# Tuning a minibinder against a transcriptional repressor

The target is a transcriptional repressor from Ilumatobacteraceae.

Target sequence: MDDRSAEALNRLRRVGGRVTPQRRIVIEALIDAHPHPSAEDVAERIAEVAPEIHLSTVYRTLNTLTELDVITHVHLDHGRSVYHFVDDSGPHLVCRNCGAVAHVPADTFGAVSDEVASATGFTLGHGHFAWSATCPDCTSA

Starting binder sequence: GGGDDDDDDEEDDEDEEAAFKFFLQDQGLPPTKEYLAFFDSMRAKKKELKKAGKDDPKEFRRASYKEFRKLVEKNVKDKEKLKRLDKLFDKLLQ

The two are predicted to dock like this:
Amino acid sequence: MDDRSAEALNRLRRVGGRVTPQRRIVIEALIDAHPHPSAEDVAERIAEVAPEIHLSTVYRTLNTLTELDVITHVHLDHGRSVYHFVDDSGPHLVCRNCGAVAHVPADTFGAVSDEVASATGFTLGHGHFAWSATCPDCTSA
Amino acid sequence: GGGDDDDDDEEDDEDEEAAFKFFLQDQGLPPTKEYLAFFDSMRAKKKELKKAGKDDPKEFRRASYKEFRKLVEKNVKDKEKLKRLDKLFDKLLQ
């Protein structure tokens, strides 16, 4: 299903970025590799479909897409980053060990949001964030 | 050059440095003076090899990773980070 690919490319154009062959390949690899892929996951997918693209190009492209606000990232344990598209944002949990993702029902963080607002006056954003956590399989192991 | 947007022609040094800093951040490594000095040294060596007609991009990447890995190992005790870095570069050297 490539509706997300077209949407990401349209966002790239809308924010003033050019659609180059390498940017298209990286965007498609982001979609195909994993729900919240690491740079390594993207590189593995690219090695399968376009092995002539070097790792430095993958990192340069990820940097450019991040600066253009097409994608964003979450830091996991051990300093690893995972990436997702801005339009796929919403609260979720990412397992720090295996990368498993759990979607969080919309009102689950309501109590935390209320407590933060009461204590600080700040309103929590619901945009592009995920929490690092440990999934049940990794906890029982 | 080759592979479209290839940097064979010595493009803007700031773009290459920014990409290296992004790589460091992605790997959870701070952009210390030591890492940046390594980057500058390797870029200078690449220019010298290209000027001498000894440009071998695959061998240069292999040798550069070997030196980078020794540098990271001096400062980083997190073995999971080191394993992930090794796996990444093993795929690049295939």
């Amino acid at each position: 299903m490539d509706d997300r690919s077209a949407e990401a490319l349209n966002r790239l154009r809308r924010v003033g970025g050019r659609v180059t062959p390498q940017r298209r390949i990286v965007i498609e690899a982001l979609i195909d590799a994993h729900p919240h892929p690491s740079a390594e996951d993207v590189a593995e997918r690219i090695a399968e479909v376009a092995p002539e693209i070097h790792l430095s190009t993958v990192y340069r492209t990820l940097n450019t897409l991040t600066e253009l606000d097409v994608i964003t990232h979450v830091h996991l344990d051990h300093g690893r980053s995972v990436y997702h598209f801005v339009d796929d944002s919403g609260p979720h949990l990412v397992c720090r060990n295996c990368g498993a993702v759990a979607h969080v029902p919309a009102d689950t963080f309501g109590a935390v949001s209320d407590e933060v607002a009461s204590a600080t006056g700040f309103t929590l954003g619901h945009g592009h964030f995920a929490w690092s956590a440990t999934c049940p399989d990794c906890t029982s192991a | 050059g080759g592979g479209d947007d290839d940097d064979d022609d010595e493009e803007d040094d700031e773009d290459e440095e920014a990409a290296f800093k992004f790589f460091l951040q992605d790997q959870g490594l701070p952009p210390t003076k030591e890492y940046l000095a390594f980057f500058d040294s390797m870029r200078a060596k690449k220019k010298e090899l290209k000027k001498a007609g000894k440009d071998d991009p695959k061998e240069f990447r292999r040798a550069s990773y070997k030196e980078f890995r020794k540098l990271v190992e001096k400062n980083v005790k997190d073995k999971e980070k080191l394993k992930r870095l090794d796996k990444l570069f093993d795929k690049l050297l295939q």

All structures and outcomes described here are computed predictions, not laboratory measurements.

## Design 1: Asp55→Phe

Swapping Asp55→Phe in the binder is predicted to be neutral. A loop acid becomes an aromatic ring, but the binder has no reliable placement on the target with either residue. The starting sequence remains the best design so far.

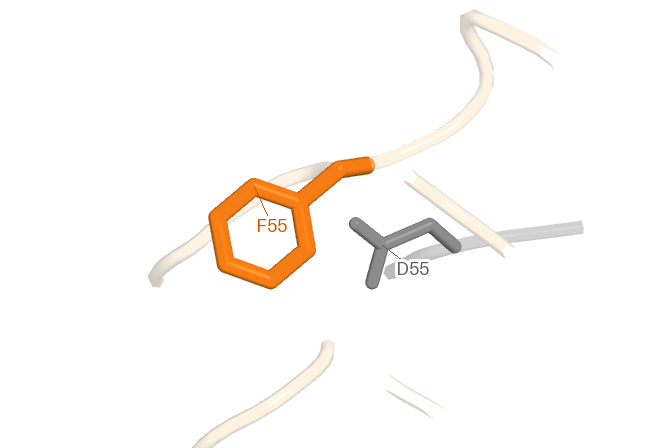
The binder's Asp55→Phe swap, with the old side chain gray and the new one orange; target residues, otherwise blue, are too distant to be drawn. In every panel, a dashed line is a polar contact in that particular model; the discussion ignores those that don't recur across predictions.

## Design 2: Arg61→Gln + Leu88→Arg

Predicted affinity falls with Arg61→Gln + Leu88→Arg, and the pair is dropped. The binder loses a positive charge in helix 3 and gains one in place of a hydrophobic side chain in helix 4. Neither version docks convincingly, so contacts cannot assign the blame.

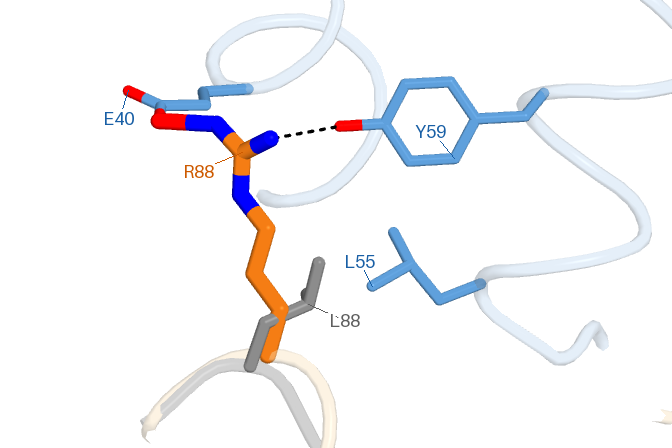
Leu88→Arg near target Glu40, Leu55 and Tyr59, with the old binder overlaid on the new pose.

## Design 3: Phe22→Gly + Arg61→Tyr

Together, Phe22→Gly + Arg61→Tyr leave predicted affinity about level. Binder Gly22 only grazes target Tyr59, Asn63 and Tyr83, while binder Tyr61 finds no lasting partner. Such light contact probably buries too little surface to matter, and neither swap is kept.

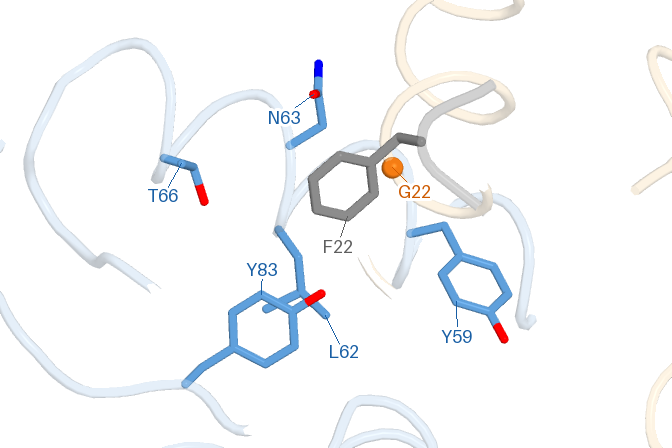
Phe22→Gly beside target Tyr59, Asn63 and Tyr83.

## Design 4: Phe22→Trp

The swap Phe22→Trp is expected to hurt and is discarded. Tryptophan puts a larger ring system on binder helix 1, but without a dependable pose before or after, the contacts offer no explanation.

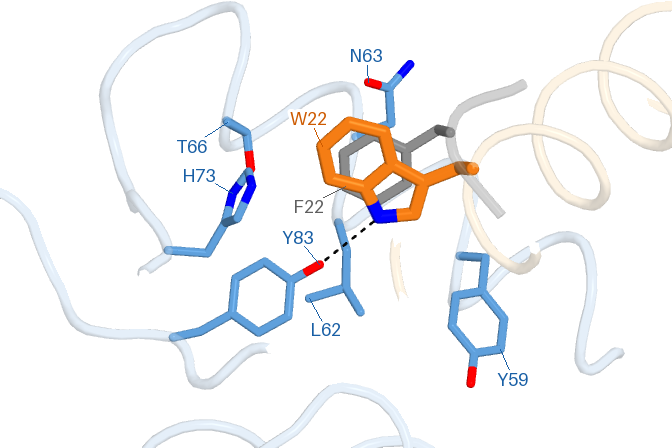
Phe22→Trp among target Tyr59, Leu62, Asn63 and Tyr83.

## Design 5: Asp26→Lys

Asp26→Lys is predicted to be deleterious. It reverses a charge on binder helix 1, although the docking is too uncertain to tie the loss to any target residue. The starting sequence still stands.

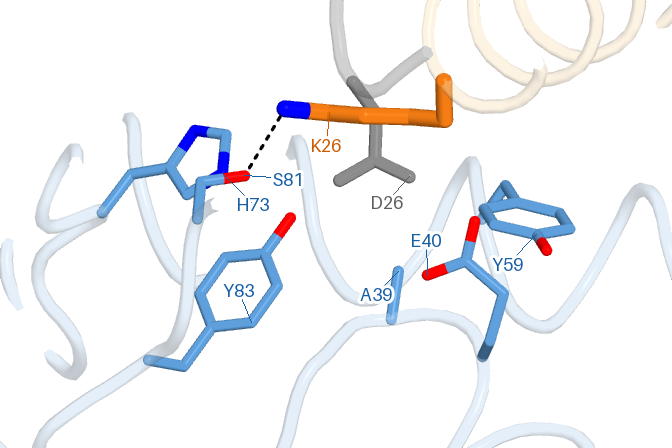
Asp26→Lys with target Glu40, Tyr59, His73 and Tyr83.

## Design 6: Ala19→Gly + Leu88→Phe

With Ala19→Gly + Leu88→Phe, predicted affinity rises, making this the best design so far. The previously unsettled binder now takes up a defined position. Its Phe88, in helix 4, rests against target Glu40, Ala43, Glu44 and Leu55, while its Gly19, in helix 1, skims target Ser56, Tyr59 and Arg60.

A broad ring suits the nonpolar patch formed by alanine, leucine and the carbon stems of the glutamates. Glycine, having no side chain, may let helix 1 approach more closely. The swaps arrive together, so neither can take the credit alone, and both are carried forward.

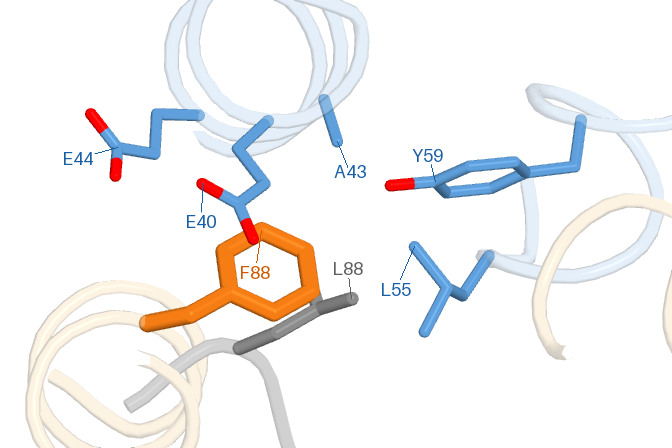
Leu88→Phe with target Glu40, Ala43, Glu44 and Leu55.

## Design 7: Phe89→Leu

Phe89→Leu is expected to help, and it joins the best design so far. Neither side chain at this helix 4 position keeps a contact with the target, but binder Leu92 now leans on target Glu44. The effect therefore seems indirect: a smaller residue may let the helix settle differently, bringing its next turn against the target.

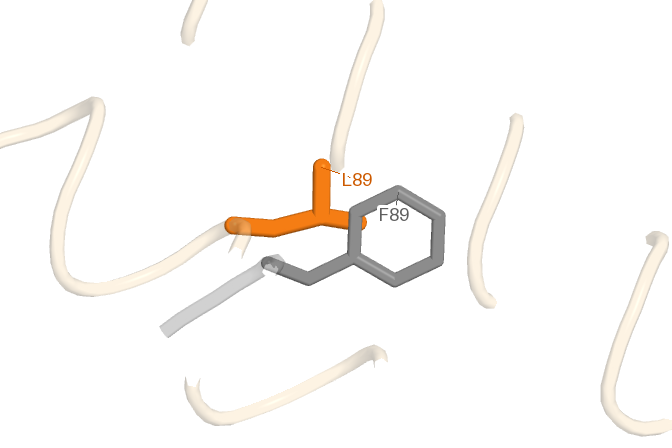
Phe89→Leu, with no target residue near enough to be drawn.

## Design 8: Gln27→Gly + Lys91→Glu

Predicted affinity falls sharply with Gln27→Gly + Lys91→Glu, and both are rejected. Beforehand, binder Gln27 hydrogen-bonds to target Glu40, and binder Lys91 forms a salt bridge with target Glu44. Afterwards, no reliable binding mode remains.

Glycine removes the hydrogen-bonding amide and can loosen a helix, while glutamate would set one acid against another. This design alone cannot tell which matters more.

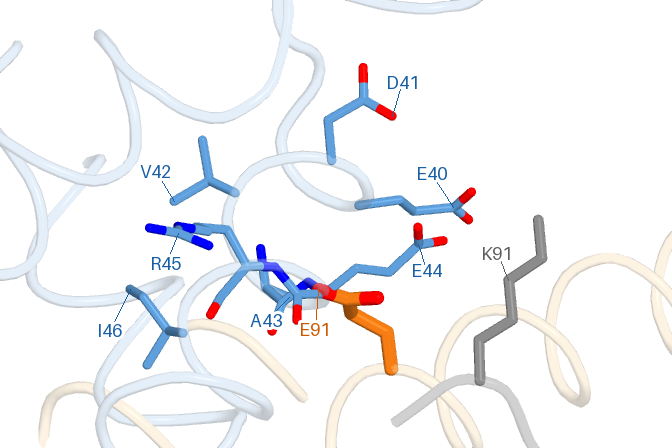
Lys91→Glu near target Glu40, Ala43 and Glu44, with the variant overlaid on the earlier design's pose.

## Design 9: Asp9→Glu

Lengthening a loop residue by Asp9→Glu is predicted to be neutral. Binder Asp9 has no persistent target contact, and Glu9 just brushes target Thr20. The same charge with a little more reach apparently adds little, and the swap is not retained.

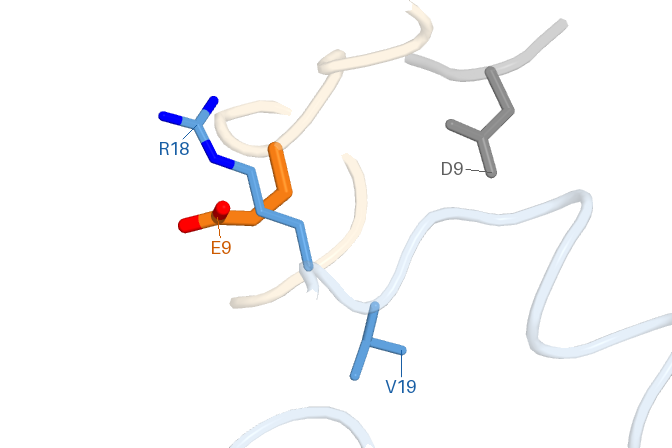
Asp9→Glu near target Arg18 and Val19, with the old binder overlaid on the new pose.

## Design 10: Phe23→Asn

The swap Phe23→Asn is expected to hurt badly. Binder Phe23 lies against target Leu55 and Tyr59, whereas the Asn23 variant loses its well-defined pose. A small polar amide is a poor substitute for a ring on these largely nonpolar side chains. Phe23 is probably a hydrophobic anchor, and it stays.

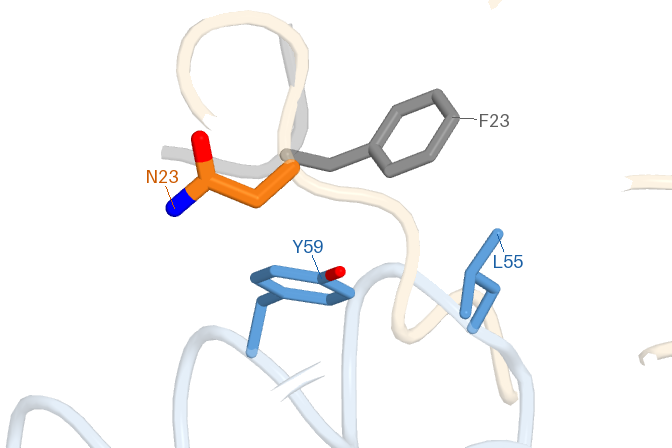
Phe23→Asn beside target Leu55 and Tyr59, with the variant overlaid on the earlier design's pose.

## Design 11: Ser64→Glu

Ser64→Glu is predicted to be beneficial and becomes part of the best design so far. Binder Ser64, in helix 3, has no stable partner on the target. Glu64 both lies against target His54 and hydrogen-bonds to it. The longer side chain likely spans a gap that serine cannot, offering a carboxylate well suited to accepting a hydrogen bond from histidine.

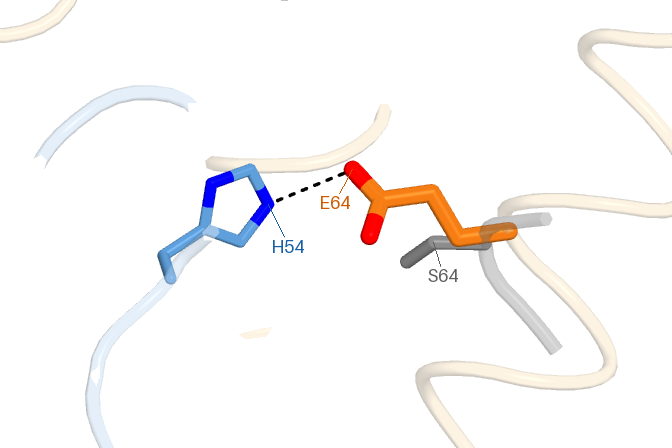
Ser64→Glu beside target His54.

## Design 12: Glu16→Val + Phe88→Tyr

Predicted affinity holds roughly steady with Glu16→Val + Phe88→Tyr, so neither is adopted. Binder position 16 stays at the fringe of target Ser56 and Arg60 with either residue. Binder Tyr88 keeps the ring's contacts with target Glu40 and Ala43, gives up those with Glu44 and Leu55, and hydrogen-bonds to target Tyr59. Binder Arg84 also gains a salt bridge to target Glu40. The new polar interactions may simply offset the lost packing.

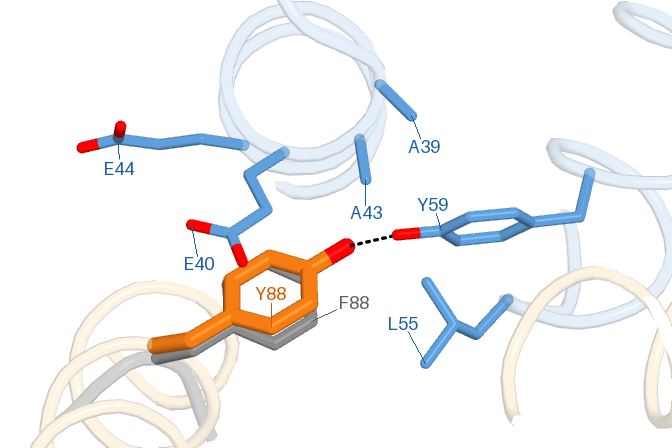
Phe88→Tyr among target Glu40, Ala43, Glu44, Leu55 and Tyr59.

## Design 13: Asp26→Asn + Glu64→Lys

The pair Asp26→Asn + Glu64→Lys is predicted to be strongly deleterious and is dropped. Binder Asp26 hydrogen-bonds to target Tyr59 despite sitting near the like charge of target Glu40. Asn26 removes that repulsion and still touches the tyrosine, but loses the hydrogen bond.

Binder Lys64, meanwhile, fails to hold target His54, the pose shifts, and binder Phe39 leaves target Ser56. The lost hydrogen bonds plausibly outweigh any electrostatic relief, though the cost cannot be divided between the swaps.

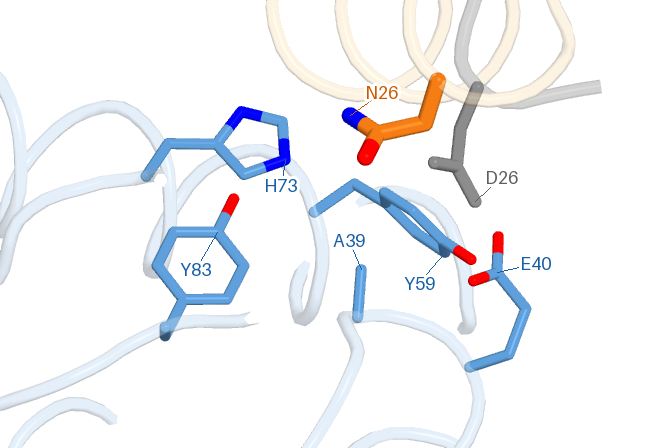
Asp26→Asn with target Glu40, Tyr59, His73 and Tyr83.

## Design 14: Lys91→Glu

On its own, Lys91→Glu leaves predicted affinity essentially unchanged and is not kept. The salt bridge to target Glu44 gives way to a like-charge pairing, yet binder Glu91 still rests against that residue. Charge seems to matter little here, perhaps because water screens it.

This points to Gln27→Gly as the likelier source of trouble in design 8. The comparison is imperfect, however, because the binder has since acquired Glu64.

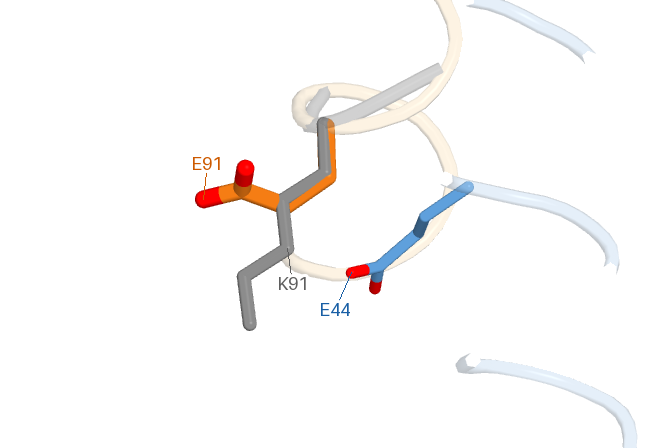
Lys91→Glu beside target Glu44.

## Design 15: Gly19→Leu

Predicted affinity falls steeply with Gly19→Leu. Where binder Gly19 lightly meets target Ser56, Tyr59 and Arg60, leucine presses on the latter two and the binder moves. Its Phe22 gains contacts with target Leu62 and Tyr83, and its Asp26 hydrogen-bonds to that same Tyr83.

In exchange, binder Asp15 loses target Arg60, binder Phe23 loses target Leu55, and binder Gln27 loses its hydrogen bond to target Glu40. The added bulk appears to lever helix 1 away from its more valuable contacts, so glycine stays.

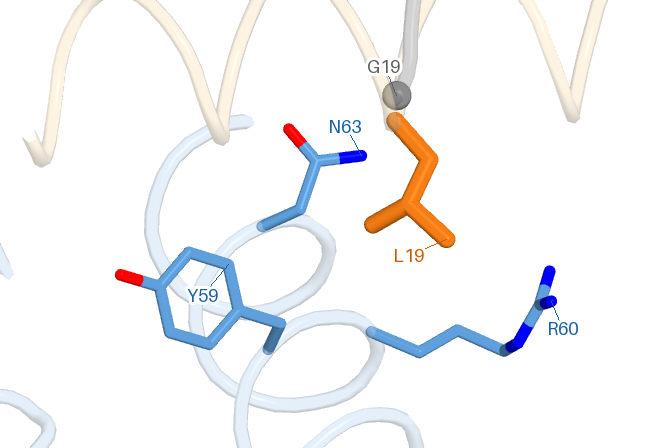
Gly19→Leu near target Tyr59, Arg60 and Asn63, with the old binder overlaid on the new pose.

## Design 16: Gly19→Leu + Phe22→Met

Combining Gly19→Leu + Phe22→Met is expected to hurt severely, and neither is carried forward. Binder Leu19 sits against target Tyr59, Arg60 and Asn63. Binder Met22 keeps the contact that Phe22 makes with target Tyr59, but not the one with Asn63.

The pose again shifts. Binder Glu16 gains a salt bridge to target Arg60, but binder Asp15 and Phe39 lose target Arg60 and Ser56, respectively, and binder Asp26 moves away from target Glu40. A more flexible neighbor apparently cannot make up for bulk at binder position 19.

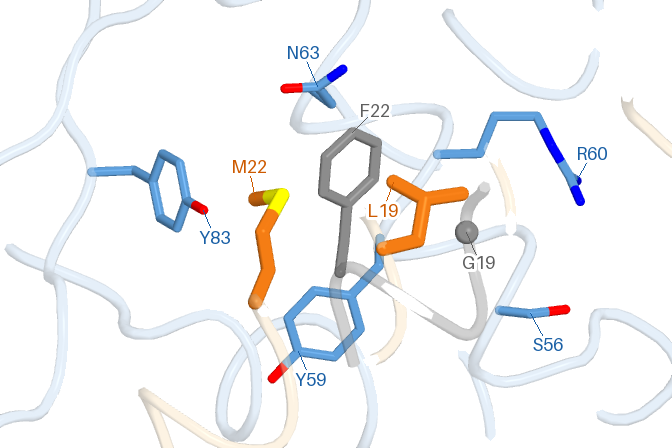
Gly19→Leu + Phe22→Met with target Ser56, Tyr59, Arg60, Asn63 and Tyr83.

## What this target wants from a binder

The best design overall is design 11, carrying Ala19→Gly + Ser64→Glu + Leu88→Phe + Phe89→Leu. Its predicted affinity is far above that of the start, and its interface is modelled with confidence.

Final binder sequence: GGGDDDDDDEEDDEDEEAGFKFFLQDQGLPPTKEYLAFFDSMRAKKKELKKAGKDDPKEFRRAEYKEFRKLVEKNVKDKEKLKRLDKFLDKLLQ

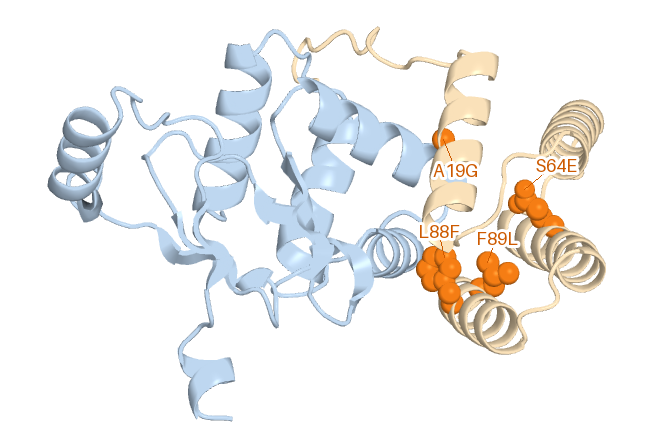
The final complex, with the target pale blue, the binder pale orange and the side chains that differ from the start as orange spheres.

The predictions favor an interface carried mainly by binder helices 1 and 4. On helix 1, aromatic Phe23 covers target Leu55 and Tyr59, and Phe22 meets target Tyr59 and Asn63, with tiny Gly19 apparently allowing a close fit. On helix 4, Phe88 and Leu92 cover the patch around target Ala43, Glu44 and Leu55. Tyrosine seems tolerated at binder position 88, and leucine is preferred to phenylalanine at 89.

Around this core, the predictions favor hydrogen-bonding side chains: binder Asp26 for target Tyr59, binder Gln27 for target Glu40, and binder Glu64 for target His54. Binder Arg61 also bonds to the backbone of target Pro51, while binder Asp15 and Phe39 rest on target Arg60 and Ser56, respectively. The salt bridge from binder Lys91 appears dispensable.

The clearest things to avoid in the binder are bulk at position 19 and a small polar residue at 23. Glycine at 27 and removal of the acids at 26 and 64 also look unfavorable, although that evidence comes only from paired swaps.